Nanobody substitutions against a bacterial PadR-family regulator

The target was a bacterial transcription regulator containing a PadR N-terminal domain. The site covered the strands of a hairpin, the loop joining them and part of a neighbouring helix.

Target sequence: MANYLGEFEIIVLAALVRLGDDAYGVSINDEIESRTGRTSSVGALYTTLSRLSAKGYVRSRLGEATPQRGGRAKKYFEITSEGLASLEQSARVLHGMLGGIAGWPQKAPG

Starting nanobody, 120 residues: QVQLVESGGGVVQPGRSLRLSCAASGFSGSLNDMGWYRQAPGKQRELVASISDDGRYTNYADSVKGRFTISRDNSKNTMYLQMNSLKPEDTAVYYCATDGPDYNGDVAYWGQGTQVTVSS

A model of the two together, with the target as the first chain:
């Protein structure tokens, strides 16, 4: 029926959108921490990415090998069109419940 | 320990086909994407093709699109590269690779390589 995202799933998908073609384990965690102050282990992130991939919301690709990385290559993650639609739906739901609450969130940060 | 063993390389004439295999063992966890890279003499190692852990998503270098097909059989922990219409520029050592358990985002495990030579 409805396929709702968990809070951390929403955060991870949003990070993928923000990072575009530069989303890999370390960069995803760095983006999340810089935007929200939330930290998580690389293992916890990978578990969430695996669950999102099983839902069809994330895909991955192996990147090019480069001499600067000792011949190593990165694994990148990208949001799918289905993932973007699910993220947008969850954002609309949250906006509908949070919008217009008197005195919140329209107060200036103190 | 993740181990990767390639097979199927050889010397063939242009226009012929080869099928490479990569037997993998020692996986732990999920999201074990696999790929084929190649390195010709004097050149950097390049990505040829990759395939997601469940086989749903594939990617190919432009130079091999329409000629090469990547696949995997997870019941055998084996990845394949069907190489059709081979050209002399496909001559290289071909490496099997996987991300393995290194969650830092690096492709962590590489096979020793198998030589493919396309010449008349």
């Amino acid at each position: 029926m409805a396929n709702y995202l968990g809070e951390f799933e929403i955060i991870v998908l949003a990070a993928l959108v923000r990072l575009g073609d530069d989303a890999y384990g370390v960069s995803i965690n760095d983006e999340i921490e810089s935007r929200t102050g939330r930290t998580s282990s690389v293992g916890a992130l990978y578990t969430t990415l695996s669950r999102l991939s099983a839902k069809g919301y994330v895909r991955s690709r192996l990147g090019e090998a480069t001499p600067q990385r000792g011949g190593r290559a990165k694994k990148y993650f990208e949001i799918t069109s289905e993932g973007l639609a699910s993220l947008e739906q969850s954002a609309r739901v949250l906006h509908g419940m949070l919008g217009g609450i008197a005195g919140w969130p329209q107060k200036a940060p103190g | 320990q993740v181990q990767l063993v390639e097979s199927g390389g050889g010397v063939v004439q242009p226009g012929r086909s080869l099928r490479l295999s990569c037997a993998a063992s020692g996986f732990s966890g999920s999201l074990n994407d696999m790929g084929w890279y190649r390195q010709a003499p004097g050149k950097q190692r390049e990505l040829v093709a990759s395939i997601s852990d469940d086989g749903r998503y594939t990617n190919y270098a432009d130079s091999v699109k329409g000629r090469f097909t990547i696949s995997r059989d997870n019941s055998k922990n084996t990845m394949y590269l069907q190489m059709n219409s081979l050209k002399p520029e496909d001559t290289a050592v071909y490496y099997c690779a996987t991300d393995g358990p290194d969650y830092n985002g690096d492709v962590a495990y590489w096979g020793q390589g198998t030589q493919v030579t396309v010449s008349s």

All structures and binding outcomes here were predicted by computer, and none was measured. Numbering is sequential along each chain and follows no antibody scheme. Each step altered the parent, meaning the best design up to that point.

In the starting model, the nanobody's CDR3 ran alongside target residues R72 to K75. CDR1 and CDR2 met the strand from target R59 to L62, and framework residues reached the loop beyond it.

Step 1 made two CDR3 substitutions, D99E and G100D, and the variant was predicted to bind better. Like the aspartate before it, E99 lay against target K75 and formed a salt bridge with it. Position 100 had no lasting target contact as either residue. Elsewhere, binder S50 gained a hydrogen bond to the backbone of target L62. The longer glutamate may have reached the lysine more comfortably, but neither substitution could be credited alone. Both were carried forward.

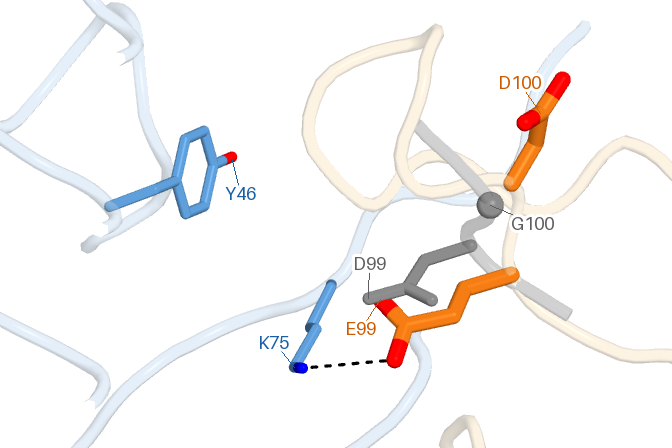
D99E and G100D, with old side chains in gray, new ones in orange, and target Y46 and K75 in blue. Only one of the repeated predictions is pictured each time, with dashes for its possible hydrogen bonds; the discussion ignores those that don't recur across predictions.

Step 2 introduced N104P in CDR3, and its predicted effect was stronger binding. The asparagine had touched target V42 and hydrogen-bonded through its backbone to target Y46. Proline gave up those contacts and rested against Y46 instead. Its ring suits an aromatic neighbour and restricts the backbone, so it may have improved packing while steadying the loop. N104P joined the parent.

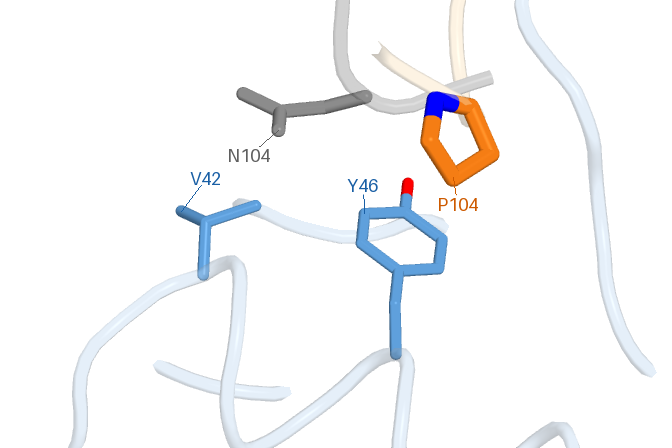
N104P beside target V42 and Y46.

In step 3, the CDR2 variant S50T showed reduced binding in the prediction. Serine had both touched target L62 and hydrogen-bonded to its backbone, whereas threonine kept only the packing. The extra methyl group may have turned the hydroxyl away from its partner. The parent kept S50.

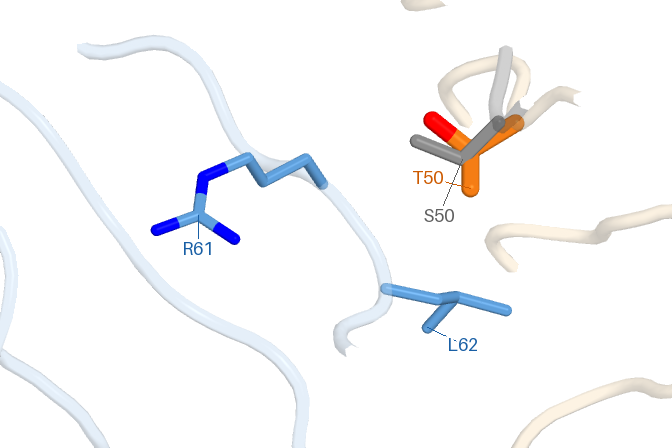
S50T with target R61 and L62.

Step 4 placed D33L in CDR1, and the computed binding outlook was strongly negative. The aspartate had hydrogen-bonded to target S60, formed a salt bridge with target K75, and lain against that lysine and target L62. Leucine touched all of these and target R61 but could form neither polar bond. Added packing of binder Y37 and L47 against target L62 apparently did not make up for the missing carboxylate, and D33 stayed.

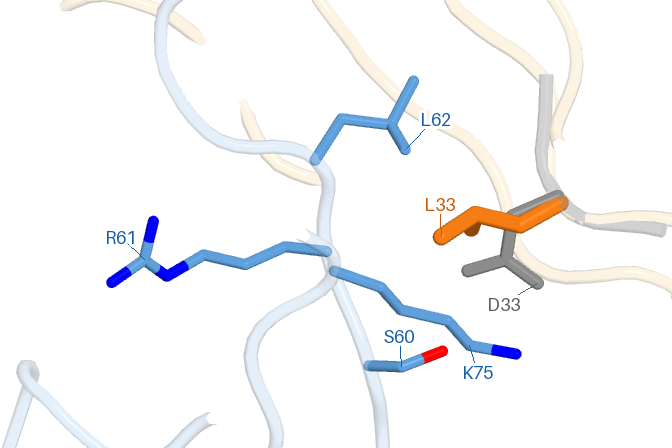
D33L among target S60, R61, L62 and K75.

Step 5 tried D33G, which was modelled as a far weaker hit than the parent. The variant could not be placed reliably on the target, so its contacts were unknown. Glycine removed the side chain that had linked target S60 and K75, a plausible cause of the loss. It was discarded.

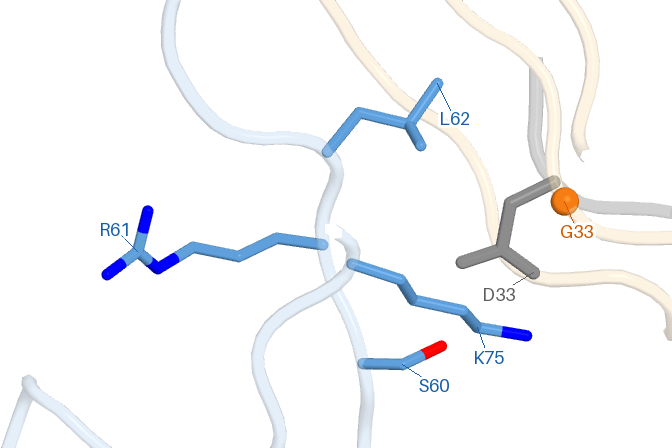
D33G with target S60, R61, L62 and K75.

Once G105N was in CDR3 at step 6, the expected affinity was much lower. The glycine's main-chain hydrogen bond with the backbone of target K75 survived. Asparagine also packed against target Y46 and hydrogen-bonded to it and to the backbone of target G25. These added contacts did not explain the drop. The loop may have needed a backbone shape that glycine adopts more easily, and the parent kept G105.

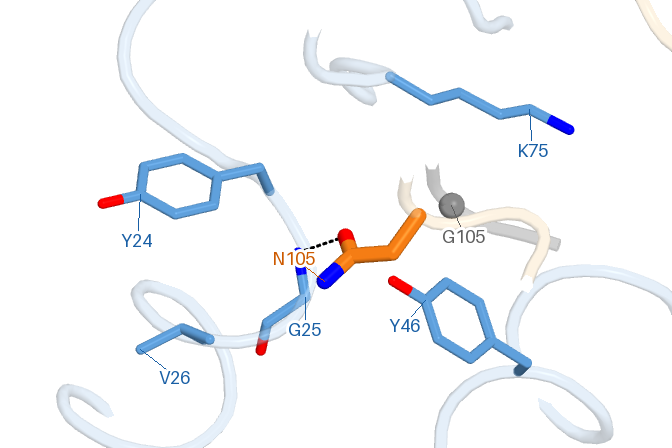
G105N near target Y24, G25, V26, Y46 and K75.

Step 7 made S52Q in CDR2, giving an interface predicted to bind better. Serine had only grazed target S60, while glutamine formed a hydrogen bond to that residue's backbone. The longer side chain probably spanned a gap that serine could not, bringing a neutral amide to the edge of the strand. S52Q was carried forward.

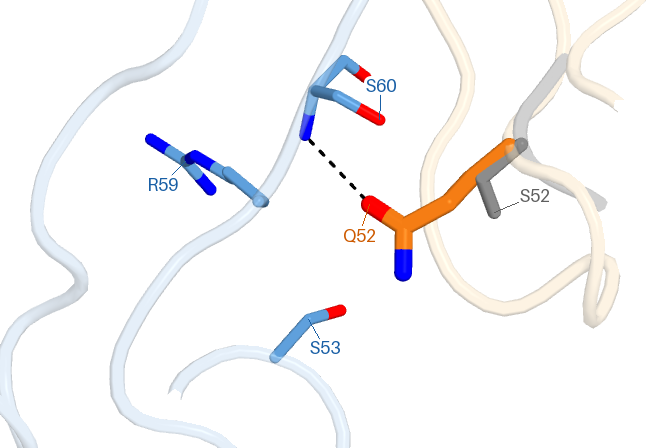
S52Q with target S53, R59 and S60.

Step 8 introduced G105L, and the expected effect was weaker binding. Leucine preserved the backbone pairing with target K75 and added packing against target G25, V42 and F77. Binder D100 and D106 gained salt bridges to target R72 and R69 respectively, while packing was lost between binder D33 and target L62 and between binder L47 and target E64. As with asparagine, fitting a side chain here seemed to cost more than its contacts returned. Glycine remained.

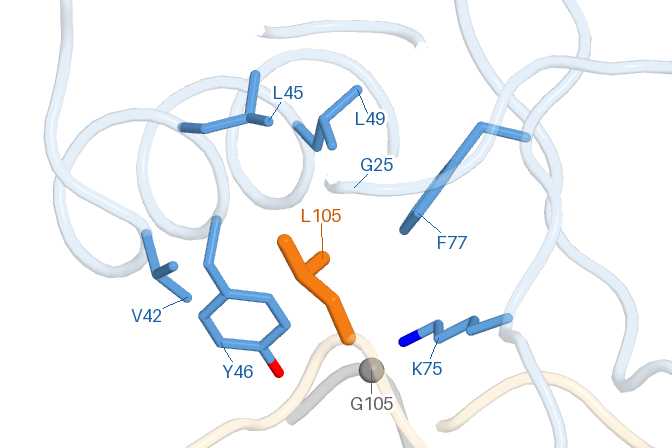
G105L among target residues including G25, V42, Y46, K75 and F77.

In step 9, a variant with S50D in CDR2 and V107Q in CDR3 showed reduced binding in the model. D50 kept the serine's contacts with target L62 and also touched target R61. Q107 retained the valine's contacts with target L62 and A73 but lost its backbone hydrogen bond to target R72. Nearby contacts shifted too, with binder T58 bonding to target R59 and binder D33 leaving target L62. Placing more polar groups around that leucine may have been costly, though the two effects could not be separated. Neither substitution was kept.

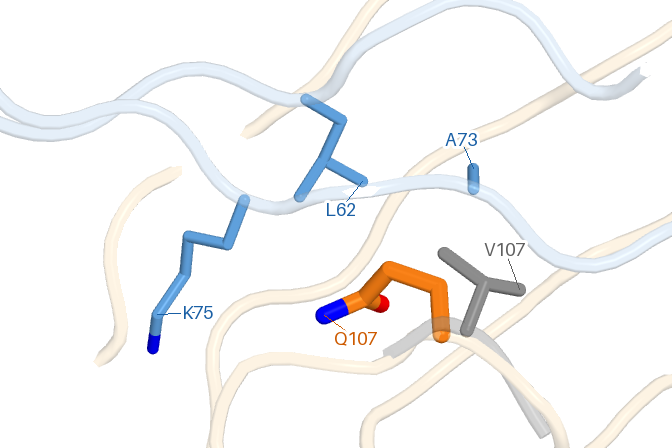
V107Q with target L62, A73 and K75.

For D33E in step 10, the predicted binding outlook was negative. Glutamate kept the hydrogen bond to target S60 and packed more broadly along the strand, but the salt bridge to target K75 disappeared. The charge was unchanged, so the extra length probably misplaced it. The loss was smaller than with leucine or glycine, but the parent retained aspartate.

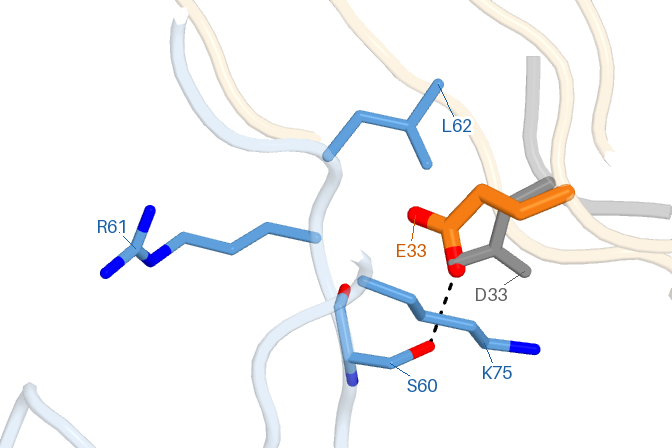
D33E beside target S60, R61, L62 and K75.

Step 11 combined S50W and V107W, and the binder was computed to be a far weaker hit than the parent. No dependable bound arrangement emerged. Both original residues had lain against target L62, where there was probably too little room for a pair of tryptophans. Either could have been responsible, and both were dropped.

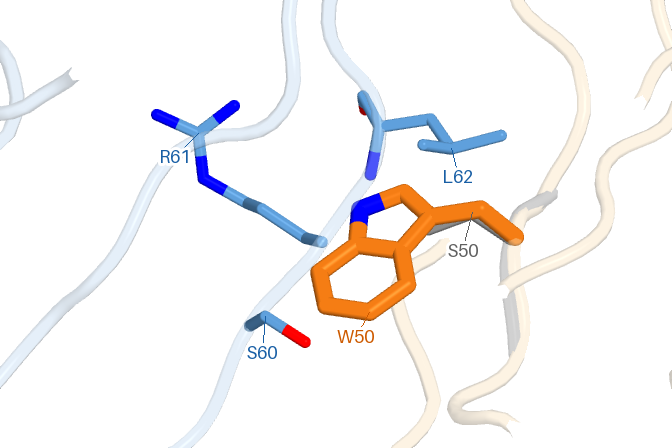
S50W near target S60, R61 and L62, with the variant laid onto the parent's pose.

With G35H in CDR1 at step 12, affinity was expected to be much lower. The glycine had only brushed target L62, and the histidine variant could not be positioned with confidence. A residue with little contact can still matter for the space it leaves, and a ring here may have crowded the target or neighbouring binder residues. G35 stayed.

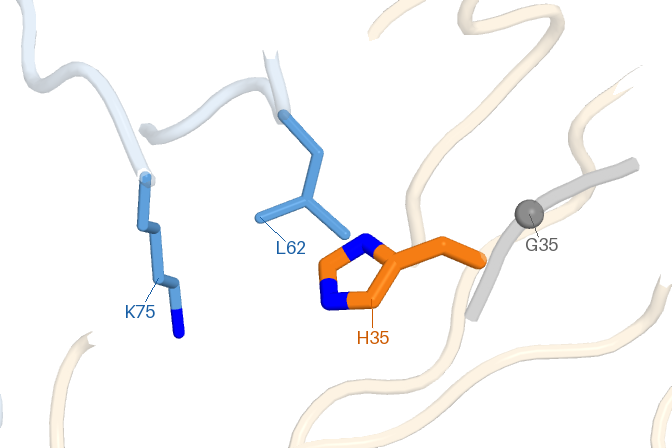
G35H with target L62 and K75.

Step 13 made Q52H, and the modelled interface bound far worse. Histidine exchanged the glutamine's hydrogen bond to the backbone of target S60 for one to target S53 on the helix. Binder T58 and N59 gained hydrogen bonds to target R59, and binder Y37 met target E64. The bond to the strand may have been worth more than these replacements, although the contacts did not explain so large a loss. Q52 was retained.

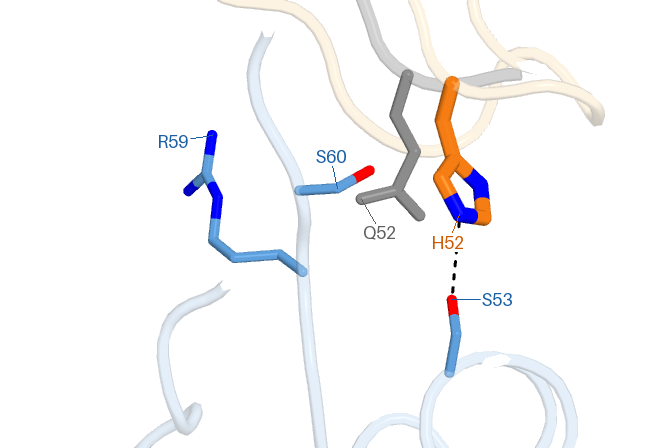
Q52H near target S53, R59 and S60.

Step 14 tried G35P, and its computed effect was much weaker binding. The glycine's marginal contact with target L62 gave way to a complex too uncertain to interpret. Proline may have distorted the binder's strand, or, like histidine, it may simply have occupied space that needed to stay free. The parent was unchanged.

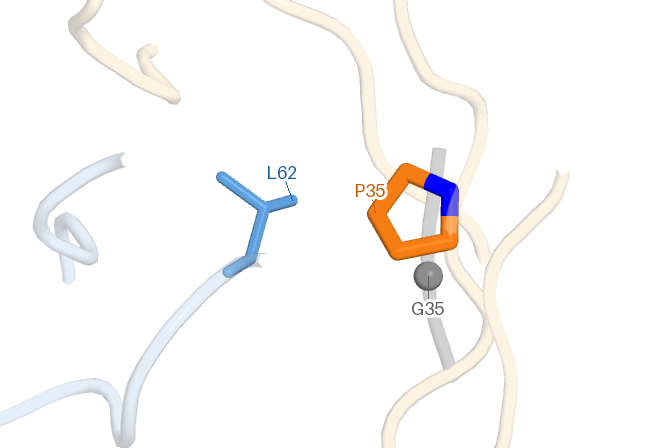
G35P beside target L62.

In step 15, the CDR2 variant Y57Q showed sharply reduced predicted binding. Glutamine still lay against target R59, as tyrosine had, and added hydrogen bonds to the backbone of target V58 and S60. Binder N59 also gained bonds to this strand. However, binder S50 and Q52 lost theirs to the backbone of target L62 and S60. The rearranged network seemed a poor exchange for those bonds and the aromatic ring, and Y57 stayed.

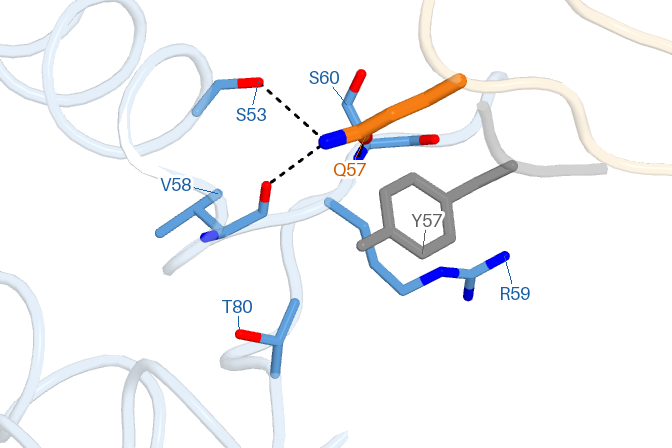
Y57Q with target S53, V58, R59, S60 and T80.

Step 16 tried Y57E, for which the computed binding outlook was negative. Glutamate preserved the packing against target R59 but formed no salt bridge, despite its opposite charge. Together with the glutamine result, this suggested that a flat aromatic ring suited the arginine better than a flexible polar chain did. The substitution was not kept.

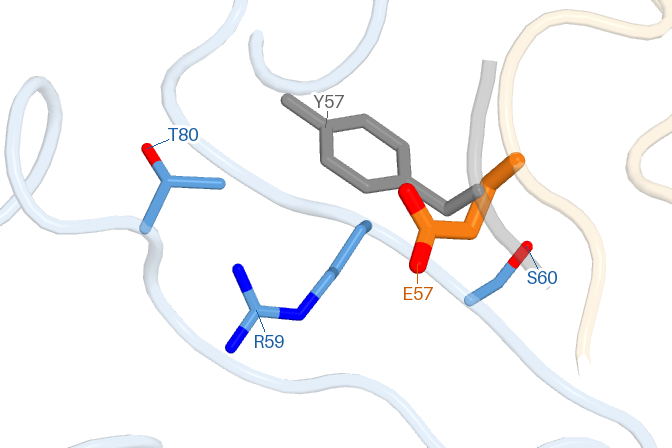
Y57E beside target R59, S60 and T80.

Step 17 paired Q52D with the reversion D100G, giving a weaker predicted hit than the parent. The shorter aspartate scarcely reached target S60 and lost the hydrogen bond to its backbone. Position 100 again had no persistent target contact either way. The contacts pointed toward position 52, but an effect of glycine on CDR3 flexibility could not be excluded. Both substitutions were set aside.

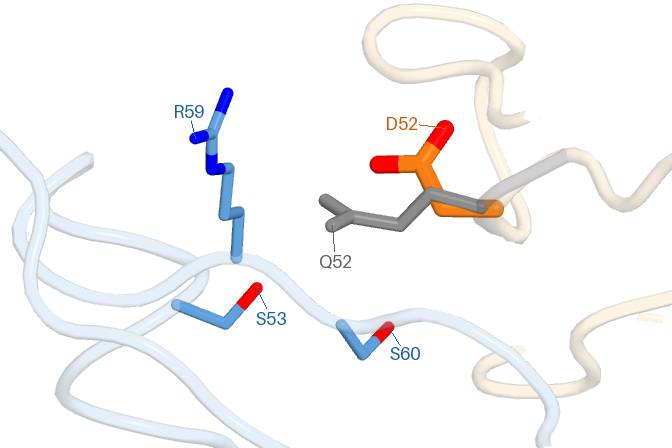
Q52D with target S53, R59 and S60.

Once S50V and Y57W were in CDR2 at step 18, the expected affinity was much lower. The model found no trustworthy placement for the variant. Valine lacked the hydroxyl that had bonded to the backbone of target L62, and tryptophan may have been too bulky beside target R59. Their separate effects were unknown, and neither was adopted.

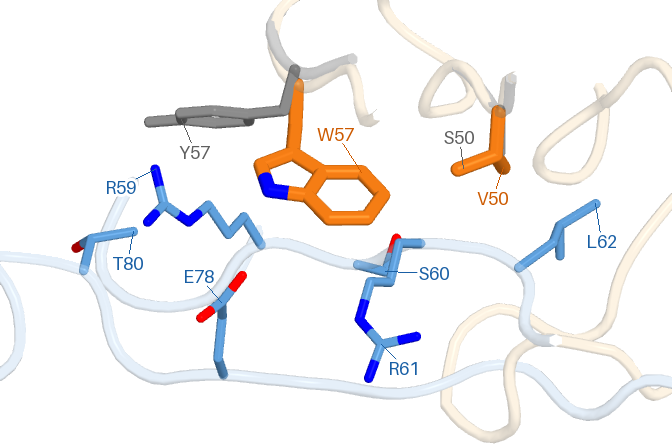
Y57W and S50V laid onto the parent's pose, near target R59, S60, R61, L62, E78 and T80.

Step 19 made E99Y in CDR3, and the variant was predicted to bind far worse. Tyrosine lost the glutamate's salt bridge and packing with target K75 and found no stable target contact of its own. Binder L47 gained packing against target L62, which apparently did little to offset the missing charge pair. E99 remained.

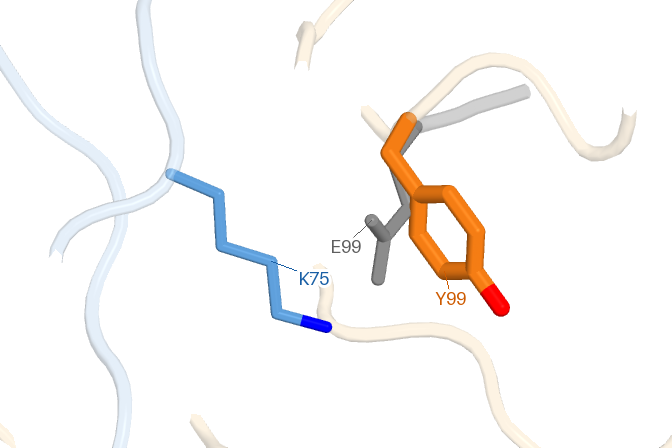
E99Y beside target K75.

The best design was the one reached at step 7, carrying S52Q, D99E, G100D and N104P. It was predicted to bind far better than the starting nanobody, and its interface was modelled with confidence.

Final sequence: QVQLVESGGGVVQPGRSLRLSCAASGFSGSLNDMGWYRQAPGKQRELVASIQDDGRYTNYADSVKGRFTISRDNSKNTMYLQMNSLKPEDTAVYYCATEDPDYPGDVAYWGQGTQVTVSS

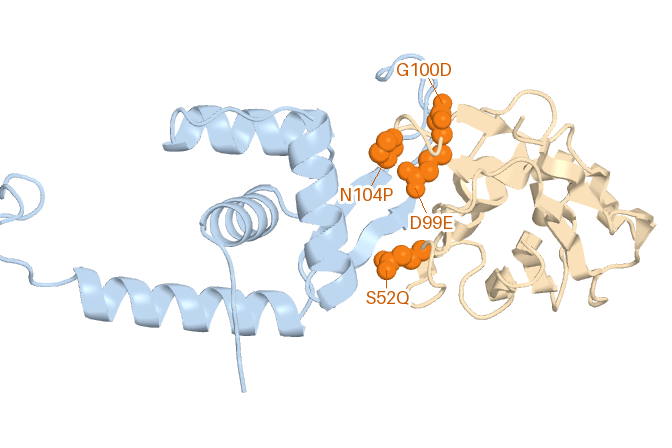
The whole final complex, with the target in pale blue, the binder in pale orange and side chains that differ from the start as orange spheres.

Overall, the predictions favored a binder that met target K75 with acidic side chains and hydrogen-bonded to the backbone of the hairpin. At binder position 33 that meant aspartate, which linked target S60 and K75, and at 99 it meant an acid, glutamate in the best design. In CDR2, they favored a small serine at 50 and a longer glutamine at 52 for the backbone of target L62 and S60, with tyrosine at 57 against target R59. In CDR3, they favored proline at 104 against target Y46, with G105 and V107 pairing with the backbone of target K75 and A73. Binder D106 formed salt bridges with target R72 and K74, and framework Y37 and L47 held the target's loop, though these positions were never varied.

The predictions argued against replacing the binder's glycines at 35 and 105, removing the charge at 33 or 99, or trading the ring at 57 for a flexible polar chain. Every design with a larger residue at 50 or 107, beside target L62, also fared worse, although only S50T was tested alone. Several variants gained contacts and still lost predicted affinity, so preserving the fit of the existing salt bridges and backbone hydrogen bonds appeared to matter more than adding new contacts.